The target is a bacterial acetyltransferase: MLLQHFERTTTDRLLLRAVRENDLDAVFALHSDPTTNRFSRHGYMETLDDARRVMGLWLEDWARDGVGYWLVERLEAPGVVVGLGGLRHKELEGQRVLNLAYRFTPETRGSGYATEVSRVALALAARHLPHVPLVAIIHPENAASIRVAERLGMRLDRHITEDDIQNRVYVIG

The starting binder is a 115-residue nanobody: QLQLVESGGGLVQAGGSMRLSCAASRNTLNYFVGWHRQAPGKQRELVAKILLGEIYYADSVKGRFTISRDNTKNTVYLQMNSLKVEDTAVYYCAAWEILDPYVYWGQGTQVTVSS

The two are predicted to dock like this:
């Protein structure tokens, strides 16, 4: 039931589709480029095997929950992946939440795609998963992602401290 | 909240061996779990990591260090053999997910290799 609502959808400019086994090279390319990993130093995939294992976890998210991360393509350029993102269930501080996350190629920075994808994710969550808290967790220096959260109407709720870094937790409501 | 506690550090002679342990407060199967180290005056660097049986080692430790996991004890180990003076550092256990901007860190354990 949830799968048919989340698995594949479009925006004005984008195709959002569930990650698939044959997306391995695209997933690796997105996560092995230092320019896309600026605020997530541990979000760098060292090897193709890293990508295979992480993708296995994401495929399992889809199979178990009927919701997970999308691969993102532009409608004008089918087959060309420009990003990854969406929603996944996770435990955060002992609570089950839907976590909004995304990663886009540097070439598409400033195109508004993160906001576009996130609006669809929030709309689908509000309709189909209205009782699950939805969060975005953002590095304090990631001004672009903070602006996305603010455009979405999310509010800063709390922080998760790592060393001296106050990671921001944004919520709906 | 996921908590990580390191143990097993101390003083060892060059050429010797040492095993570090990282006990987690809960199951870490869906996390990368790894060991980082920070030598005096240097930045923290990844030494080894494991996710679902896949293992990575930094070039500087390949063939000398082995990471392993005991899921029944929620514990990850770092076996360090053929230790060198340049392996002297504070060793930190870490757990993270790929898209999260944050890492769960342990408090660290000192490893000192004397000649």

Residues are numbered sequentially along each chain, not by an antibody scheme. The binder's CDR1 and CDR2 loops face a target helix carrying D49, D50, R53, V54 and L57. CDR3 reaches across target W58, Y69, R88, K90, I137 and I160, and joins framework residues around target H42. The structures and binding effects described here are computed, and however plausible, none has been measured.

## Round 1: N30K

What happens when N30K puts a lysine in the binder's CDR1?

Result: The mutation is predicted to impair binding severely. N30 only grazes target L57, and the lysine variant cannot be placed reliably on the target. So faint a contact does not explain the size of the loss.

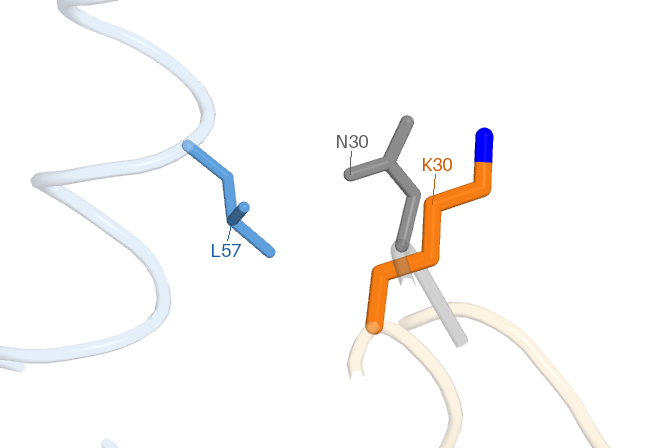
N30K is shown near target L57, with the old side chain gray, the new one orange and target residues blue. Here and below, any dashes link polar atoms that lie close in one sampled model; some don't hold up in repeat predictions, and the text doesn't count them.

## Round 2: F32R

How does F32R, an exchange of an aromatic ring for a positive charge in CDR1, affect the design?

Result: It is predicted to impair binding greatly. F32 rests against target D50 and V54, whereas the arginine variant has no dependable modelled position. Arginine could in principle pair with D50, but it probably makes a poor cover for nonpolar V54.

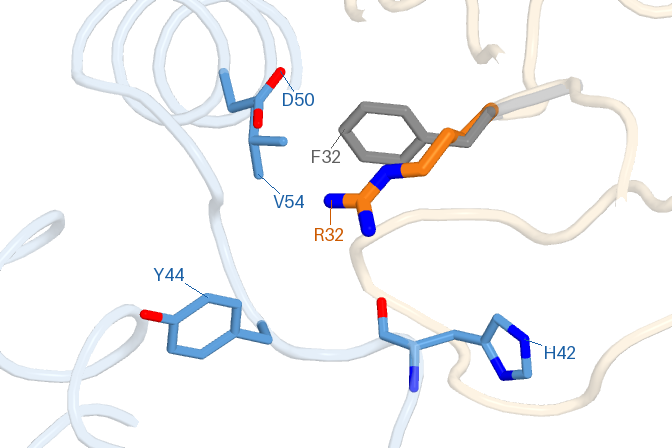
F32R, laid onto the earlier design's pose, is shown with target H42, Y44, D50 and V54.

## Round 3: V103Y

What follows from enlarging a CDR3 side chain with V103Y?

Result: A large impairment of binding is predicted. V103 touches target H42 and makes a backbone hydrogen bond to target E162. No convincing complex emerges with tyrosine, whose ring may be too bulky for this space.

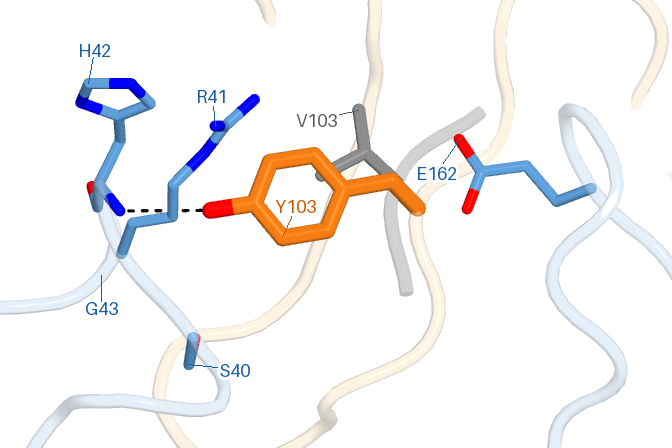
V103Y is shown with target S40, R41, H42, G43 and E162.

## Round 4: Y102L

How does the design respond to Y102L, from aromatic to aliphatic in CDR3?

Result: Y102L is predicted to improve binding and joins the running best. Tyrosine lies against target strand residues I137, I160 and E162. Leucine keeps both isoleucines and meets N167 in place of E162, and its compact, nonpolar shape may fit this patch better.

Elsewhere, binder N30 settles against target L57 and binder I98 reaches target H31. Backbone hydrogen bonds to target S40 and E162 disappear, as does the packing of binder W105 against E162.

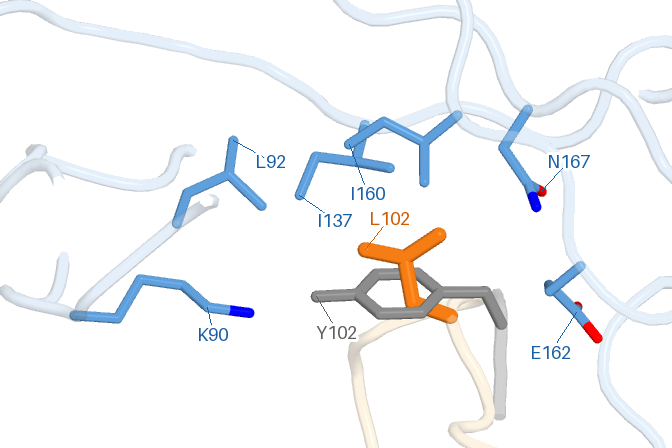
Y102L is shown with target I137, I160, E162 and N167.

## Round 5: N30K

With L102 now in the binder, what does N30K do?

Result: Again, it is predicted to impair binding sharply. N30 now sits against target L57, which lysine only brushes. Binder L99 also loses target W58, although binder I98 and W105 gain contact with target Y44 and E162, respectively. Losses in both backgrounds suggest that a long, charged side chain is ill suited here.

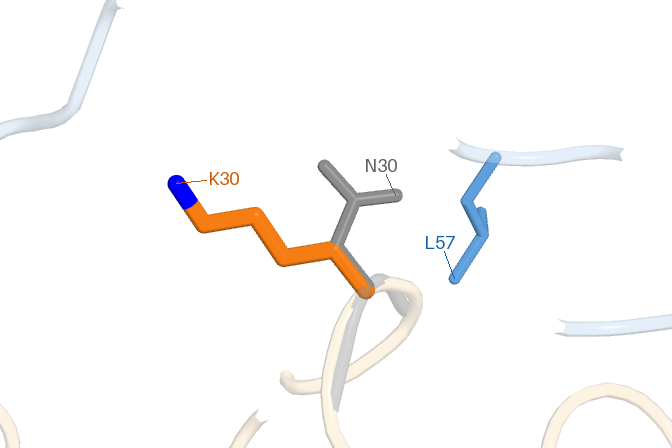
N30K is shown beside target L57.

## Round 6: W96Q

What is the effect of W96Q, which puts a flexible amide into CDR3?

Result: Binding is predicted to be heavily impaired. W96 lies against target H42 and hydrogen-bonds to its backbone, while the glutamine variant yields no trustworthy arrangement. Glutamine can also donate a hydrogen bond, so the missing ring surface may be what matters.

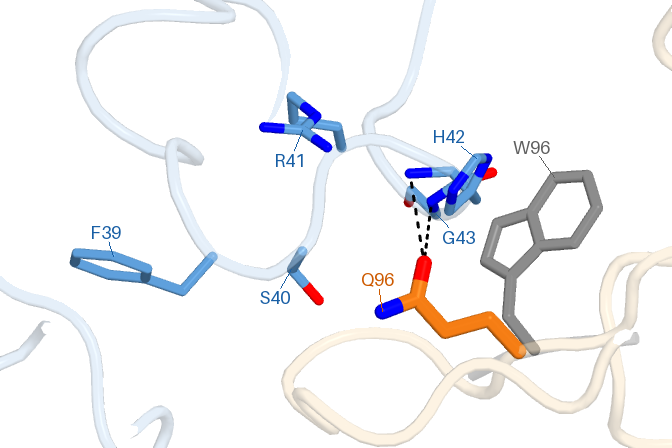
W96Q is shown with target F39, S40, R41, H42 and G43.

## Round 7: I98F

How does I98F, a change to a larger hydrophobic residue in CDR3, fare?

Result: This mutation is predicted to impair binding. Phenylalanine keeps the isoleucine's contacts with target H31, G43, M45 and V54, and adds Y44 and W58. However, binder F32, L99 and V103 lose target D50, A101 and H42, respectively. The ring may gain its contacts by displacing its neighbours.

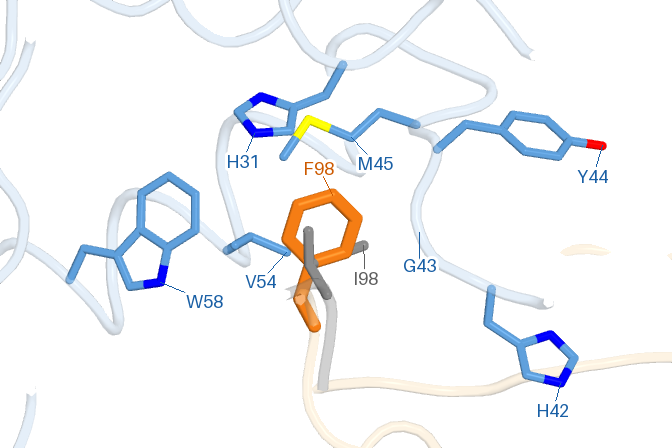
I98F is shown with target H31, G43, Y44, M45, V54 and W58.

## Round 8: L99K

What happens when L99K adds a positive charge to CDR3?

Result: The prediction is severely impaired binding. L99 nestles among target W58, Y69, A101 and R103, and with lysine the binder's placement becomes uncertain. Burying a charge in this largely nonpolar pocket, beside an arginine, is probably costly.

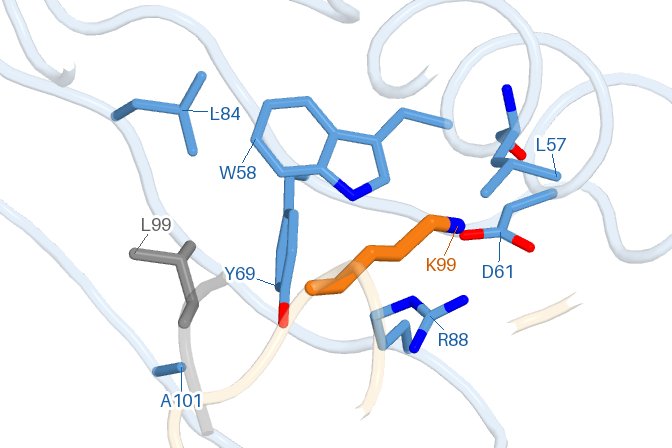
L99K, laid onto the earlier design's pose, is shown with target W58, Y69, L84 and A101.

## Round 9: F32V

What does F32V, which keeps this CDR1 position nonpolar, do to the design?

Result: It is predicted to impair binding greatly. No reliable complex is found once the ring that covers target D50 and V54 is gone. Since arginine also fares badly, the position seems to need aromatic shape as well as nonpolar character.

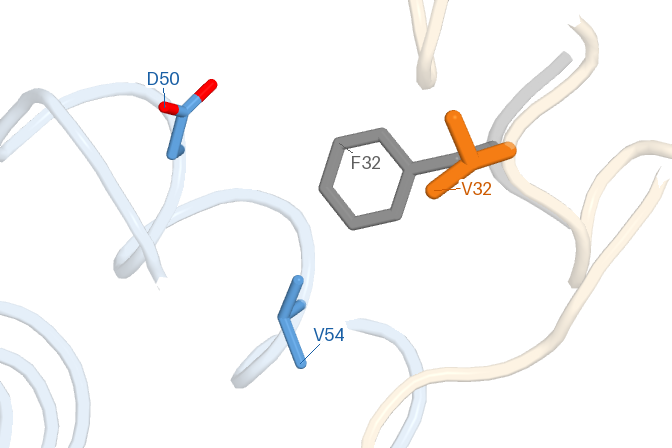
F32V is shown with target D50 and V54.

## Round 10: L102K

How does L102K, a lysine in place of the CDR3 leucine, compare?

Result: Lysine is predicted to impair binding by a wide margin. L102 contacts target I137, I160 and N167, but the variant cannot be positioned with confidence. The two isoleucines probably offer a charged group nothing to replace the water it would shed.

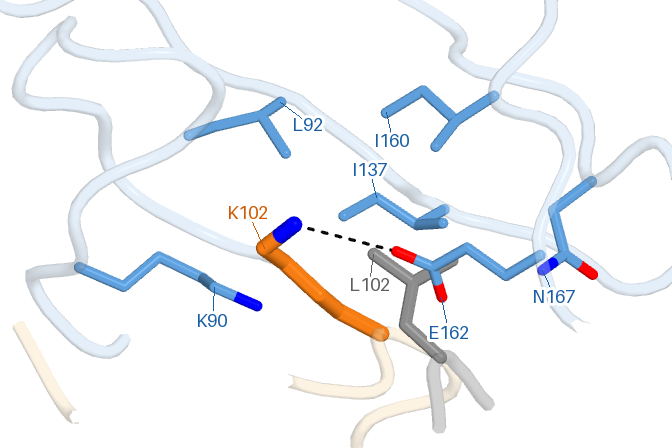
L102K is shown with target K90, I137, I160, E162 and N167.

## Round 11: E54R

What comes of reversing a CDR2 charge with E54R?

Result: The reversal is predicted to impair binding. E54 touches target D49 and R53, with its negative charge close to that of D49. Arginine retains only R53, and binder F32 loses target D50. With both charges on this part of the helix, the mutation may simply trade one repulsion for another.

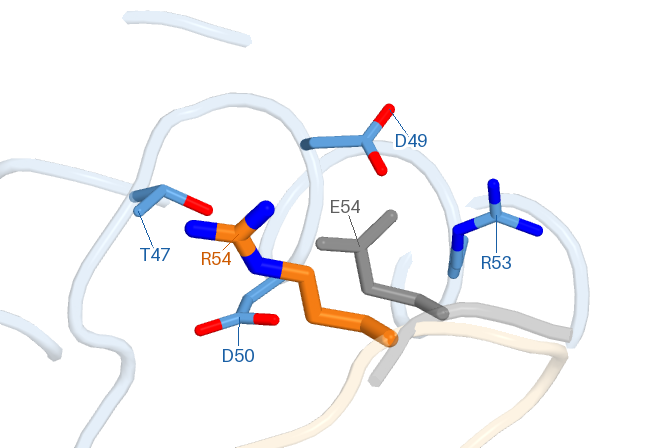
E54R is shown with target T47, D49, D50 and R53.

## Round 12: L102M

What does L102M, from branched to unbranched in CDR3, bring?

Result: Methionine is predicted to impair binding. It keeps the leucine's contacts with target I137, I160 and N167 and adds E162, while binder N30 loses target L57. These contacts do not clearly explain the outcome, though the more flexible chain may cost more to hold in place.

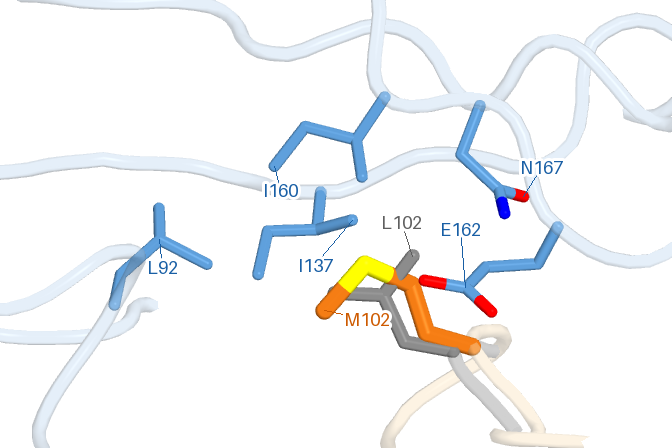
L102M is shown with target L92, I137, I160, E162 and N167.

## Round 13: K49H

How does K49H, from lysine to histidine in CDR2, affect the design?

Result: Predicted binding is essentially unchanged, and the running best keeps K49. Lysine forms salt bridges with target E46 and D50. Histidine still touches E46 and hydrogen-bonds to D50, which may be enough to compensate.

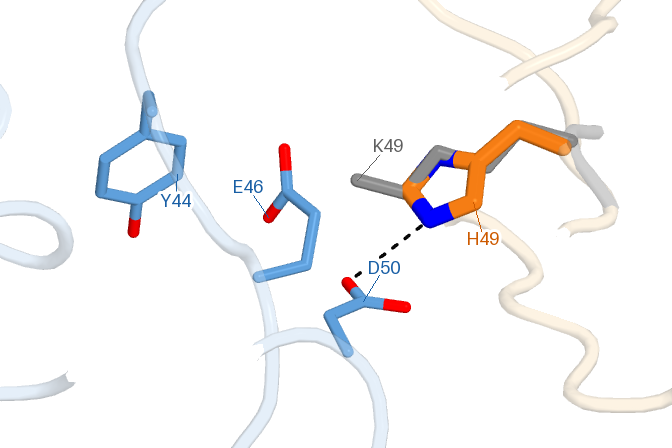
K49H is shown with target Y44, E46 and D50.

## Round 14: V103A

What happens when V103A shortens a CDR3 side chain?

Result: The mutation is predicted to impair binding. Like valine, alanine touches target H42, and the backbone hydrogen bond to target E162 returns. Binder I98 and W105 gain contacts too, but binder E97 loses its salt bridge to target K90 and binder L99 leaves target A101. Those losses may outweigh the gains.

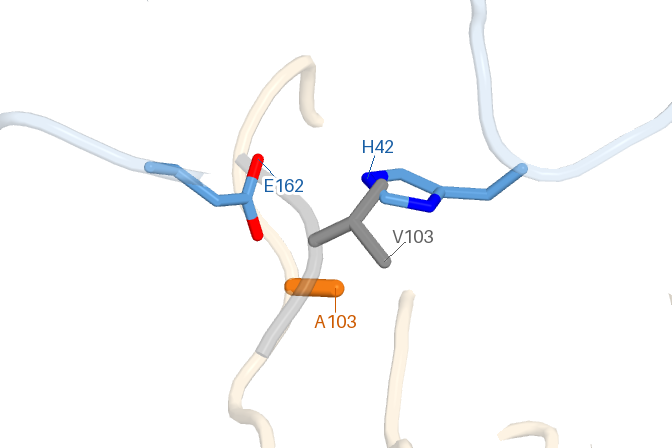
V103A is shown with target H42 and E162.

## Round 15: W96H

How does W96H, one aromatic residue for another in CDR3, turn out?

Result: A severe impairment of binding is predicted. The histidine variant gives no credible complex, so nothing can be seen to replace tryptophan's packing and hydrogen bond at target H42. Together with W96Q, this points to a need for the full indole ring.

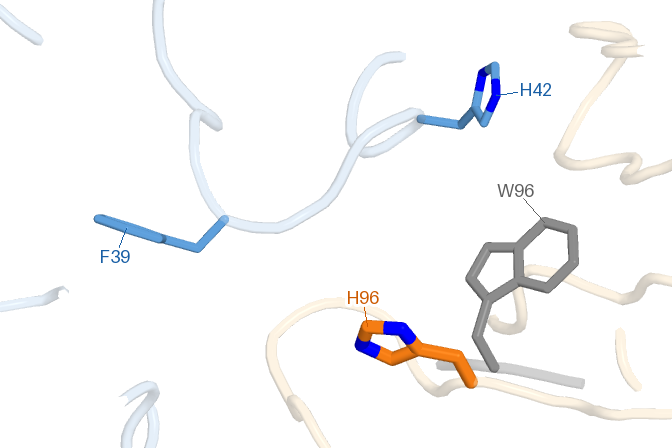
W96H is shown with target F39 and H42.

## Round 16: G53D

What is the effect of G53D, which adds an acidic side chain to CDR2?

Result: Aspartate is predicted to improve binding, and the running best now carries Y102L and G53D. Glycine has no lasting contact with the target, whereas binder D53 forms a salt bridge with target R53. That pairing probably more than repays the lost contact between binder N30 and target L57.

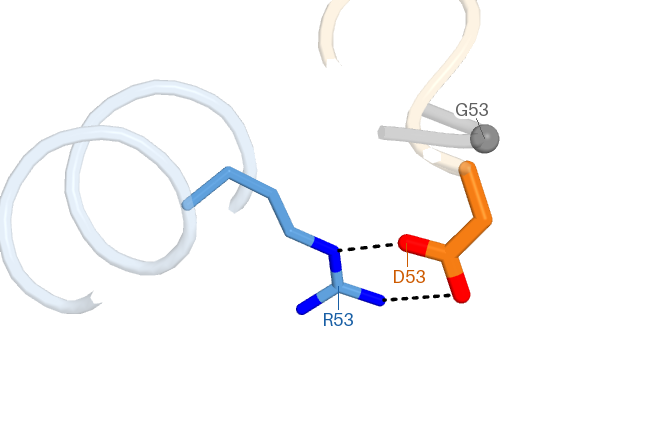
G53D is shown with target R53.

## Round 17: E54S

What does E54S, a change to a small, neutral residue in CDR2, do?

Result: E54S is predicted to improve binding greatly and is kept. In this background, glutamate has a salt bridge to target R53 but remains close to negatively charged target D49. Serine gives up the bridge, still touches D49, and hydrogen-bonds to both the backbone and side chain of target D50. Relief of repulsion and the new bonds likely both contribute.

Binder K49 also gains a salt bridge to target E46 and a hydrogen bond to the backbone of target Y44, and binder N30 regains target L57.

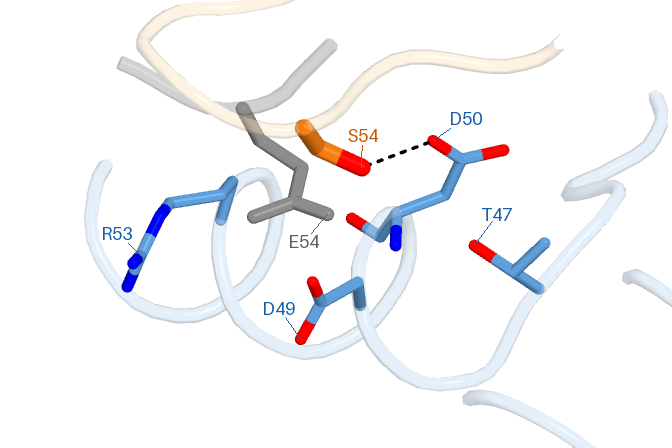
E54S is shown with target T47, D49, D50 and R53.

## The overall best design

The best variant combines Y102L, G53D and E54S. Its interface is modelled with confidence, and it is predicted to bind far better than the start.

Its sequence is: QLQLVESGGGLVQAGGSMRLSCAASRNTLNYFVGWHRQAPGKQRELVAKILLDSIYYADSVKGRFTISRDNTKNTVYLQMNSLKVEDTAVYYCAAWEILDPLVYWGQGTQVTVSS

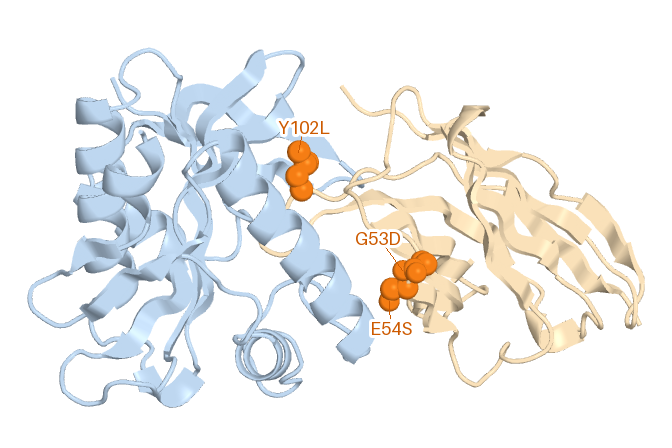
The whole final complex shows the target in pale blue and the binder in pale orange, with the side chains changed by Y102L, G53D and E54S as orange spheres.

## What this target wants

The predictions favor closely fitted nonpolar side chains at the heart of the interface. On the binder, that means aromatic F32 over target V54, W96 against target H42, and L99 beside target W58 and Y69. Medium-sized, branched residues do best among those tried at binder positions 98, 102 and 103: isoleucine, leucine and valine, respectively.

Along the charged face of the target helix, the predictions favor a matched set of polar partners: acidic binder D53 for target R53, and small, neutral binder S54 for target D49 and D50. Lysine and histidine serve about equally at binder position 49. Binder E97 and D100 pair with target K90 in the model, though neither is varied here.

The changes to avoid, by these predictions, are positive charges at binder positions 30, 32, 54, 99 and 102, smaller replacements for the rings at 32 and 96, and aromatic bulk at 98 or 103. Extra contacts at one position are a poor guide when others are lost elsewhere in the interface.